A phenylalanine at the start of a short helix stands out on the target, a DUF192 domain-containing protein. The starting design, a 91-residue minibinder, gathers helical side chains around it and lays its C-terminal strand along the target's first strand. Every structure and every effect on binding here is a computed prediction, not a measurement.

Target sequence: MPALKVQLAQRFTERAFGLIFRPPPASGEALAFDRCAAVHTCFMRYAIDVVFVDAQQQVLRISAGLAPWRMAWCRGAQRVLELRSGEAARLGLAPGQRLQLC

Starting binder sequence: LMELLREAYRIALKIDDSNSIKEMHELFEIMMKVNREEYRLTKSKEKKKMLLVARASYIKEFKRAVKIRKRLIAEGKPNEINKPRKYELRI

A model of the two together, with the target as the first chain:
Amino acid sequence: MPALKVQLAQRFTERAFGLIFRPPPASGEALAFDRCAAVHTCFMRYAIDVVFVDAQQQVLRISAGLAPWRMAWCRGAQRVLELRSGEAARLGLAPGQRLQLC
Amino acid sequence: LMELLREAYRIALKIDDSNSIKEMHELFEIMMKVNREEYRLTKSKEKKKMLLVARASYIKEFKRAVKIRKRLIAEGKPNEINKPRKYELRI
């Protein structure tokens, strides 16, 4: 079973900058934002996969390959996972899937 | 303008688990300045819209961080909001 290593962005600085000035997450890794249902990619320098998850950890929507200077949102999302572009497909993530905390 | 944002990022990396309200406020002011300057300089209506979205997000996150920090100070607790968390999800 594939696993996703998640770093939760909690500090003001982590939530404000996200992946700006950082390399894309490695394969199998994600940056997560709780209490979040919308993302913007202002000032980013590469595309990312954005996975929207509800309070029951079900995948609601995937914005794959979200380019810099774009936004995406998902009503009902309680967490956002940001992965390198193409990683959501590689891992077989799909709407309706429930992710389990290890 | 990117140089100013990069300087803000360097400041952010130096702010450890003990982020003070003063340091957060200074960083917030720089980020808002960068946002306002890019808004003024860009001719793209799409980028202007995205900058307003980012601005609203920065304000919301700053207000939340200040509120949490003030509560922790009043309770005599360490600033646990600044502790990074790692976990795994099975797919």

Each mutant is compared with the parent sequence, the best design so far. All swaps are in the binder.

Problem: In the model, does M31F tighten or loosen the complex?

Solution: It tightens the modelled complex, and this mutant becomes the parent sequence. M31, in the binder's second helix, rests against target A16 and F17, whereas F31 has no lasting target contact. Binder Y9, A12 and L13 gain contacts with target T13, while some packing on target F12 and F17 goes. The ring may act indirectly, adjusting how the helices sit.

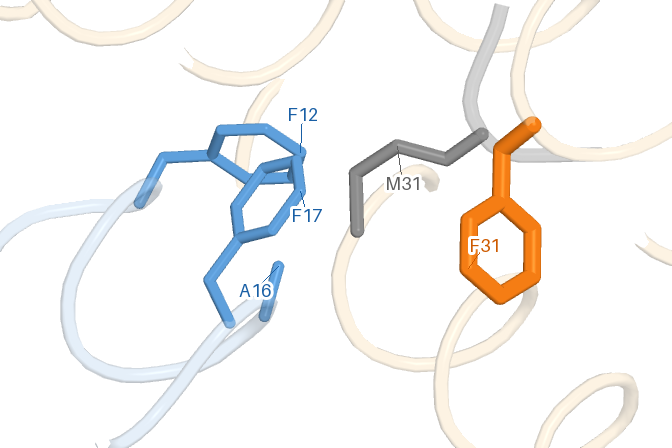
M31F beside target F12, A16 and F17, with the old side chain gray, the new one orange and target residues blue. Dashes in these pictures mark polar contacts in a single prediction; the text goes by what most predictions agree on, which may be fewer bonds.

Problem: What do R6G and K86N together do to binding?

Solution: They leave predicted binding about unchanged, and neither is kept. In the first helix, glycine removes a positive charge near target R45 but gives up most packing on target F21. In the strand, K86 lies against target Q7, while N86 only grazes V6 and Q7. Relieved repulsion may offset lost packing.

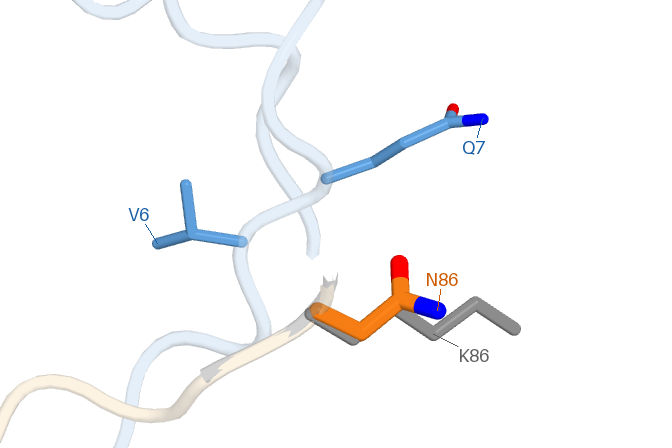
K86N beside target V6 and Q7.

Problem: Is the L89H mutant a better binder than the parent sequence?

Solution: No, it is predicted to be poorer, so leucine stays. Binder L89 forms a backbone hydrogen bond with target L4 and nestles among target V6, L99 and L101. Histidine loses all of this and merely brushes target R35. A polar ring probably suits that greasy patch too poorly to hold the strand in place.

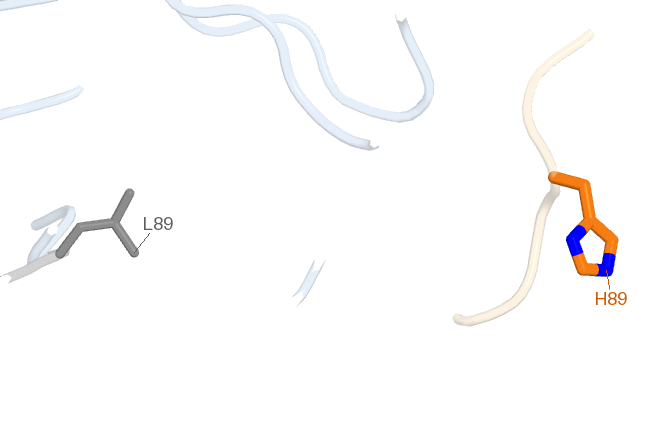
L89H, with the old binder laid onto the new pose and no target residue near enough to draw.

Problem: Would K14L disrupt binding to the target?

Solution: No, predicted binding looks undisturbed, and the parent sequence stands. Neither side chain at this first-helix position touches the target steadily. Binder L27 and F28 gain packing on the target helix while Y9, A12 and L13 lose contacts with target T13, apparently an even trade.

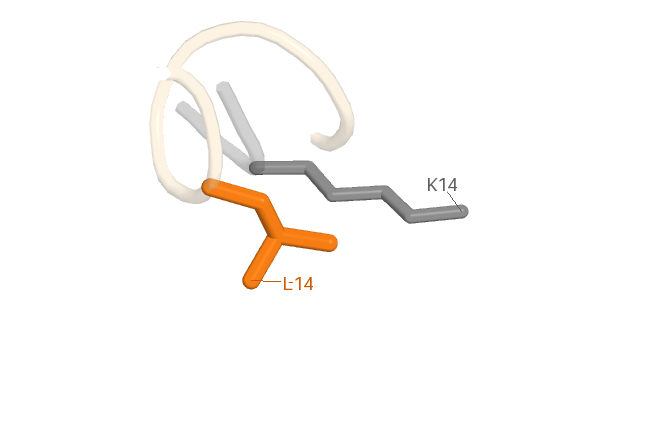
K14L, with no target residue near enough to draw.

Problem: Do L51F and E61K tighten or loosen the modelled complex?

Solution: They loosen it greatly in the model and are dropped. Both lie in the third helix. L51 touches target F43 and W69, but F51 keeps only W69. E61 forms a salt bridge with target R15, while K61 has no steady partner. Reversing the charge beside an arginine is a plausible cost, though the swaps are not tested separately.

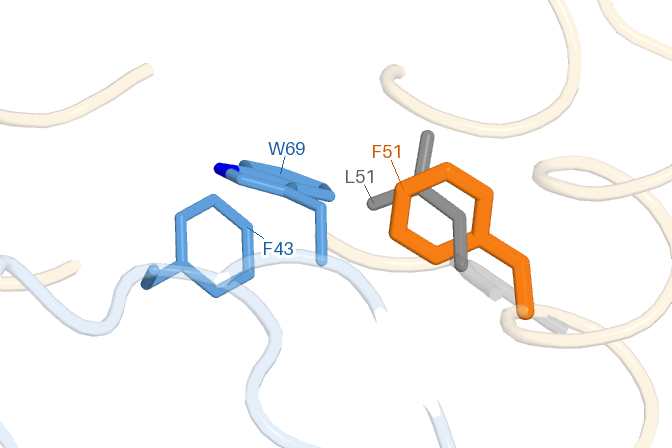
L51F beside target F43 and W69.

Problem: How do M50L and P84D affect binding?

Solution: Predicted binding stays about level, so neither is adopted. In the third helix, leucine keeps methionine's contacts with target W69, R70 and M71 but misses C42. In the binder's loop, aspartate replaces proline's packing on target R11 with a salt bridge, yet sits near the negative target E14. These effects may cancel.

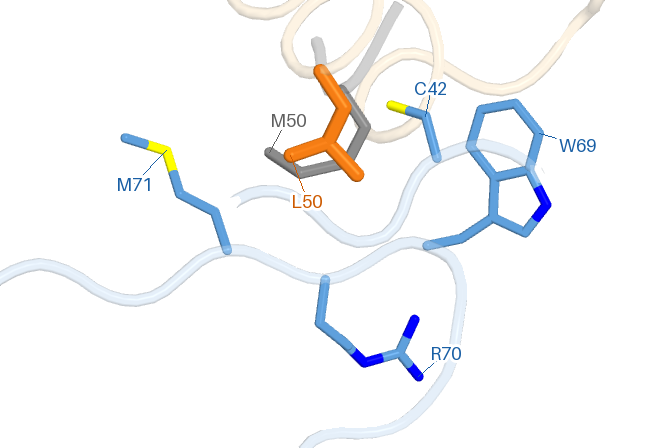
M50L beside target C42, W69, R70 and M71.

Problem: Does Y9K make a better binder than the parent sequence?

Solution: No, the prediction is for a poorer binder, and tyrosine stays. From the first helix, Y9 spans target T13, F17 and F21, while lysine reaches only F21. Binder M2 and L5 also lose packing on target phenylalanines. A slim, charged chain seems a poor substitute for a broad ring on this aromatic surface.

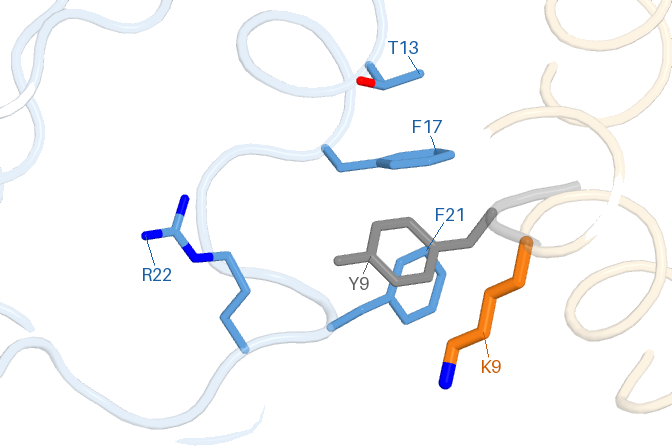
Y9K beside target T13, F17, F21 and R22.

Problem: Would F62M disrupt binding?

Solution: No, binding looks undisturbed in the model, and the parent sequence is retained. F62, in the third helix, only skims target F12, whereas methionine settles against it. The flexible hydrophobic chain appears to fit, but the closer contact brings no clear advantage.

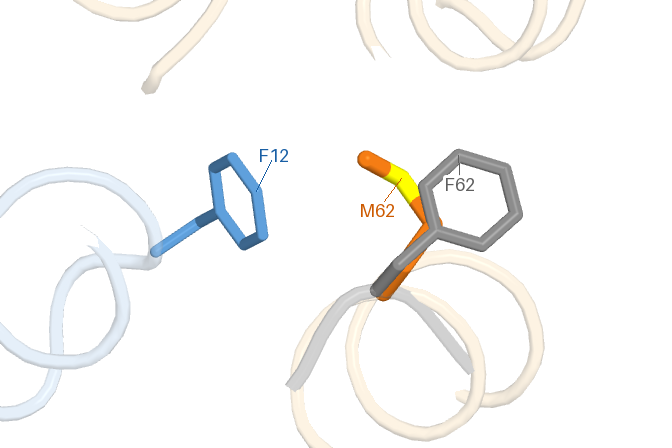
F62M beside target F12.

Problem: Is the modelled complex tighter or looser with Y9Q and I91S?

Solution: It is predicted to be looser, and both swaps are discarded. Glutamine, like lysine, keeps target F21 but loses T13 and F17. At the binder's tip, I91 makes a backbone hydrogen bond with target P2 and leans on target L91 and L93; serine touches only target M1. Both swaps remove hydrophobic surface, so either could be responsible.

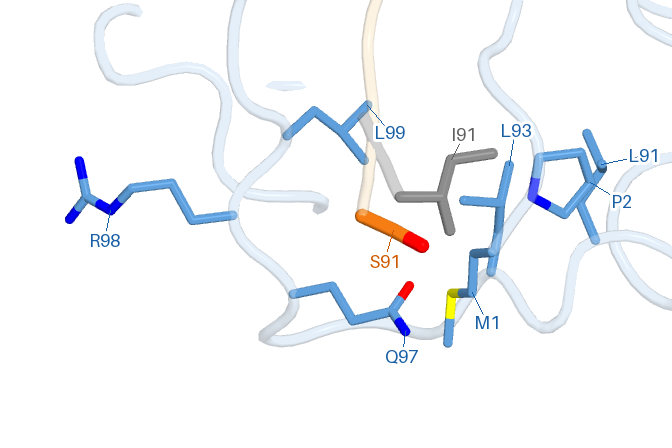
I91S with target residues including M1, P2, L91 and L93.

Problem: What does N82Q do to binding?

Solution: It leaves computed binding much the same and is not kept. Binder loop residue N82 lies against target R11 and has a backbone hydrogen bond to it, while the longer glutamine makes no lasting contact. Contacts along the target helix also reshuffle, so the loss may be either unimportant or compensated.

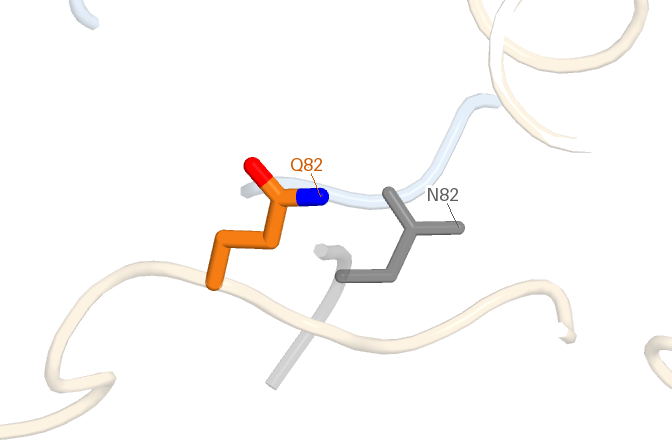
N82Q, with the old binder laid onto the new pose and no target residue near enough to draw.

Problem: Does the K47W mutant bind better than the parent sequence?

Solution: No, it is expected to bind less well and is set aside. K47, in the third helix, lies against target W69. Tryptophan keeps that contact and adds target R70, but binder M50 loses W69, and Y9 and A12 lose contacts with target T13. The bulky ring may displace its neighbour.

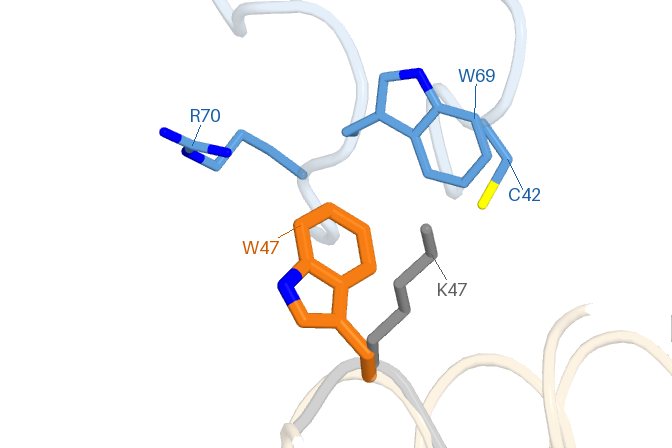
K47W beside target C42, W69 and R70, with the old binder laid onto the new pose.

Problem: Would R6G together with K14L disrupt binding?

Solution: No, the pair enhances predicted binding and joins M31F in the parent sequence. G6 again sheds the charge near target R45 and hardly reaches target F21, while L14 has no steady target contact. The first helix seems to shift its grip: binder M2 and L5 lose packing as A12, L13 and I15 gain contacts with target F17, T13 and F12, respectively. Neither swap helps in its earlier mutant, so the benefit may need both, although R6G is never tested alone.

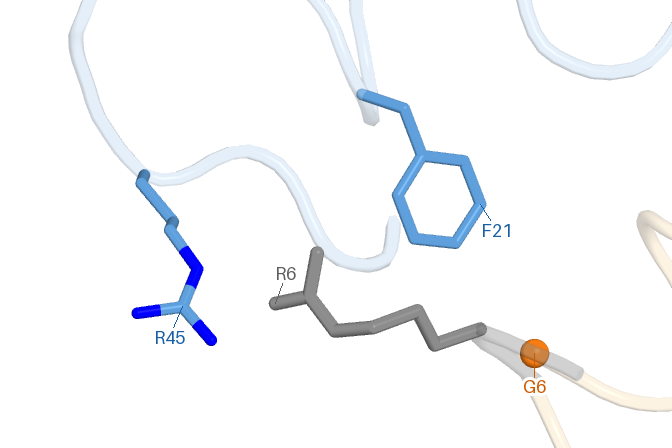
R6G beside target F21 and R45.

Problem: Do K47E and I81K tighten or loosen the complex?

Solution: Neither; the modelled complex is about as tight, and the parent sequence stands. Glutamate touches target W69 just as lysine does, suggesting that the sign of the charge matters little there. In the binder's loop, I81 contacts target Q10 and R11, while K81 keeps only R11, and binder N82 and R85 lose hydrogen bonds.

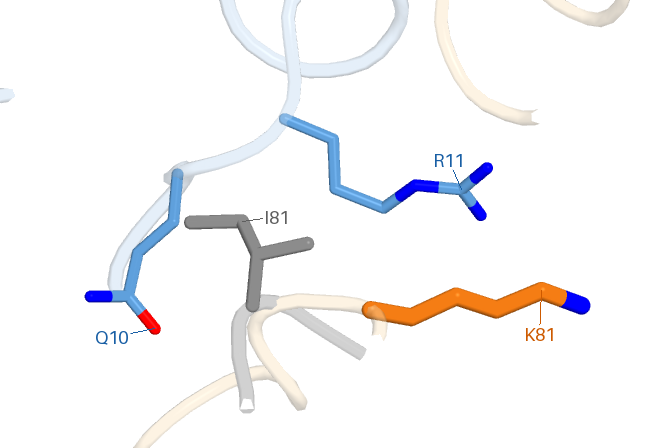
I81K beside target Q10 and R11.

Problem: What effect does I81L have on binding?

Solution: It impairs predicted binding, so isoleucine stays. Leucine in this loop keeps target Q10 but loses R11. Binder A12 also loses contacts with the target helix, while M2 and L5 regain packing. The local contacts do not explain why so mild a swap fares worse than the mutant carrying lysine here.

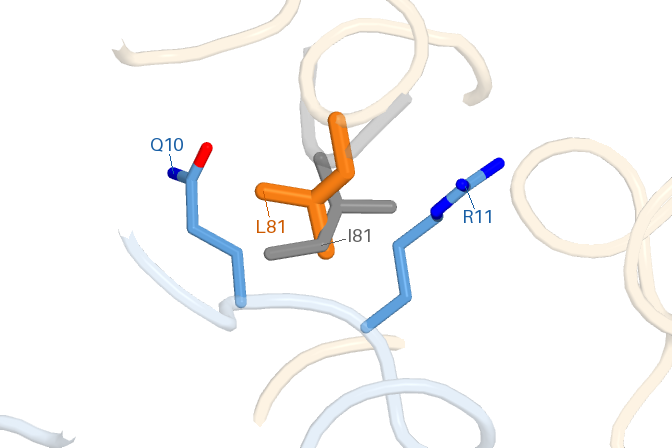
I81L beside target Q10 and R11.

Problem: Is the Y9M version a better binder than the parent sequence?

Solution: No, it is predicted to be far poorer and is rejected. Methionine still reaches target F17 and F21 but not T13, and binder A12 and L13 lose their backbone hydrogen bonds to that threonine. New packing from the second helix does not make up for it. Alongside the lysine and glutamine mutants, this suggests that position 9 needs tyrosine's shape and reach as well as hydrophobicity.

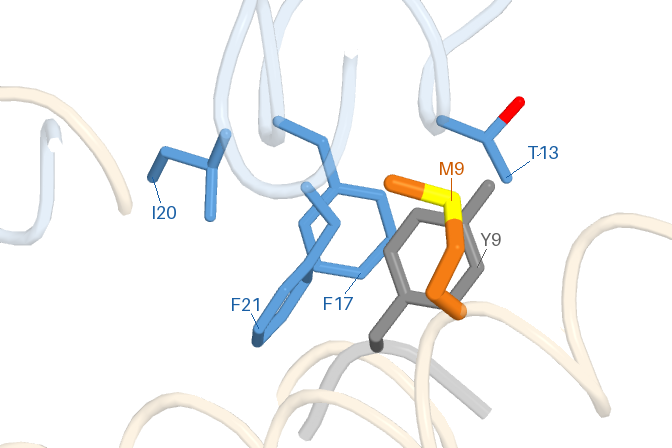
Y9M beside target T13, F17, I20 and F21.

Problem: Would R64N with L89I disrupt binding?

Solution: Yes, predicted binding weakens, and neither swap is kept. In the third helix, N64 removes a positive charge near target R15 and R35 but also loses arginine's packing on R15. I89 preserves leucine's strand contacts and adds target L81. Farther away, binder Y9 and A12 lose contacts with the target helix. The local changes look largely harmless and do not identify a cause.

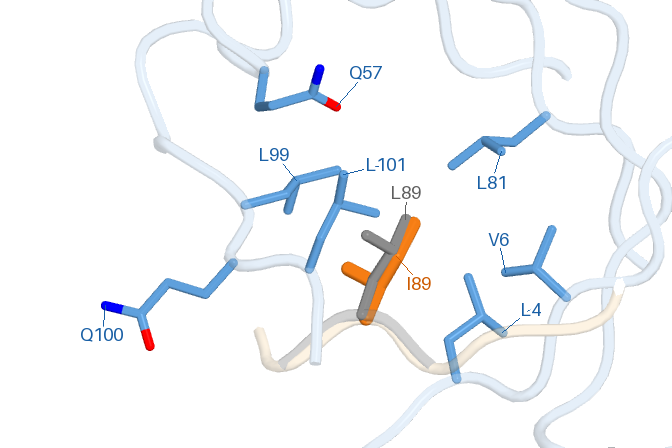
L89I with target residues including L4, V6, L81, L99 and L101.

Problem: In the model, do P84V and E88A tighten or loosen the complex?

Solution: They loosen the modelled complex sharply and are dropped. Binder P84 only grazes target Q10, but E88 lies against target K5 and C102 and pairs its backbone with C102. Neither replacement holds a steady contact, and the binder shifts position. Losing proline's stiffness or glutamate's packing could unsettle the loop and strand; this mutant cannot tell us which.

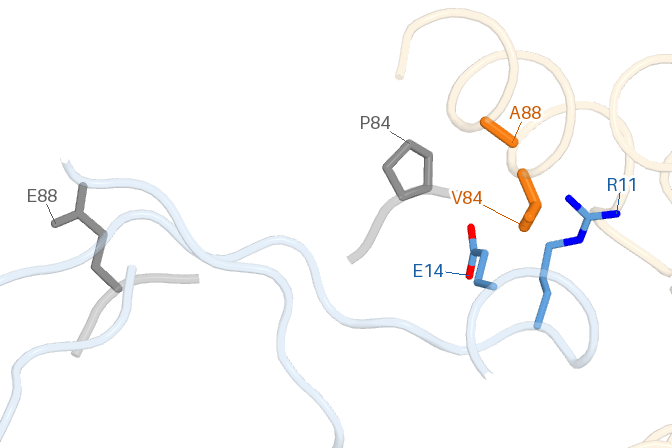
E88A and P84V with target R11 and E14, the old binder laid onto the new pose.

Problem: What do D16E and F31W do to binding?

Solution: They severely impair predicted binding, and the parent sequence stands. Binder D16, in the first helix, forms a salt bridge with target R11 and hydrogen bonds to the backbone of target F12 and T13, apparently capping that helix. Binder F31 by now rests on target F12 and F17. The mutant cannot be placed reliably, so its contacts are unknown. A longer acid might spoil the cap, or a larger ring might not fit.

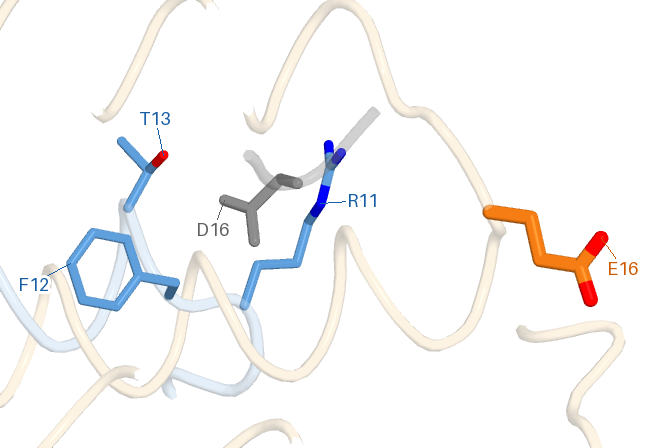
D16E beside target R11, F12 and T13, with the mutant laid onto the earlier design's pose.

The best design overall carries R6G, K14L and M31F. It is predicted to bind far better than the start, and its interface is modelled with confidence.

Final binder sequence: LMELLGEAYRIALLIDDSNSIKEMHELFEIFMKVNREEYRLTKSKEKKKMLLVARASYIKEFKRAVKIRKRLIAEGKPNEINKPRKYELRI

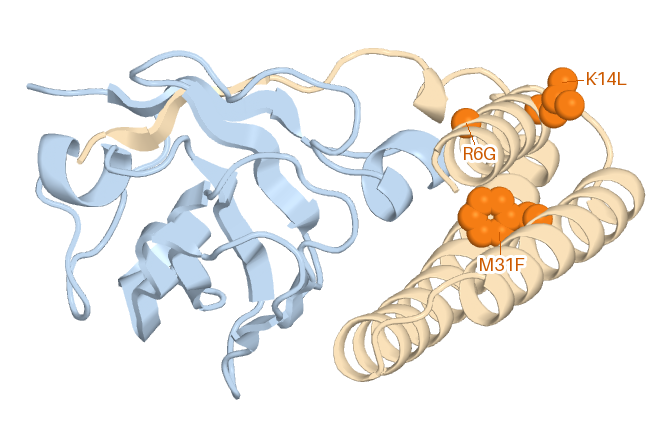
The whole final complex, with the target pale blue, the binder pale orange and side chains that differ from the start as orange spheres.

The predictions favor a binder that covers the target's phenylalanines with hydrophobic side chains, especially tyrosine at binder position 9, spanning target T13, F17 and F21, and phenylalanine at 31, beside target F12 and F17. The favored design also meets target R11 and R15 with acids, D16 and E61, though each is changed only alongside another swap. Around target W69 it uses flexible or aliphatic chains at 47, 50 and 51. Its loop keeps isoleucine at 81, and its tail pairs backbones with the target through residues including E88, with L89 and I91 against target leucines.

Glycine at binder position 6 and leucine at 14 are favored together, while 62 and 82 tolerate the conservative swaps tried. The predictions argue against nonaromatic replacements at 9, tryptophan at 47, leucine at 81 and histidine at 89. Less certainly, because the swaps come in pairs, they also disfavor a positive charge at 61, further bulk at 16, 31 or 51, and giving up P84 or E88.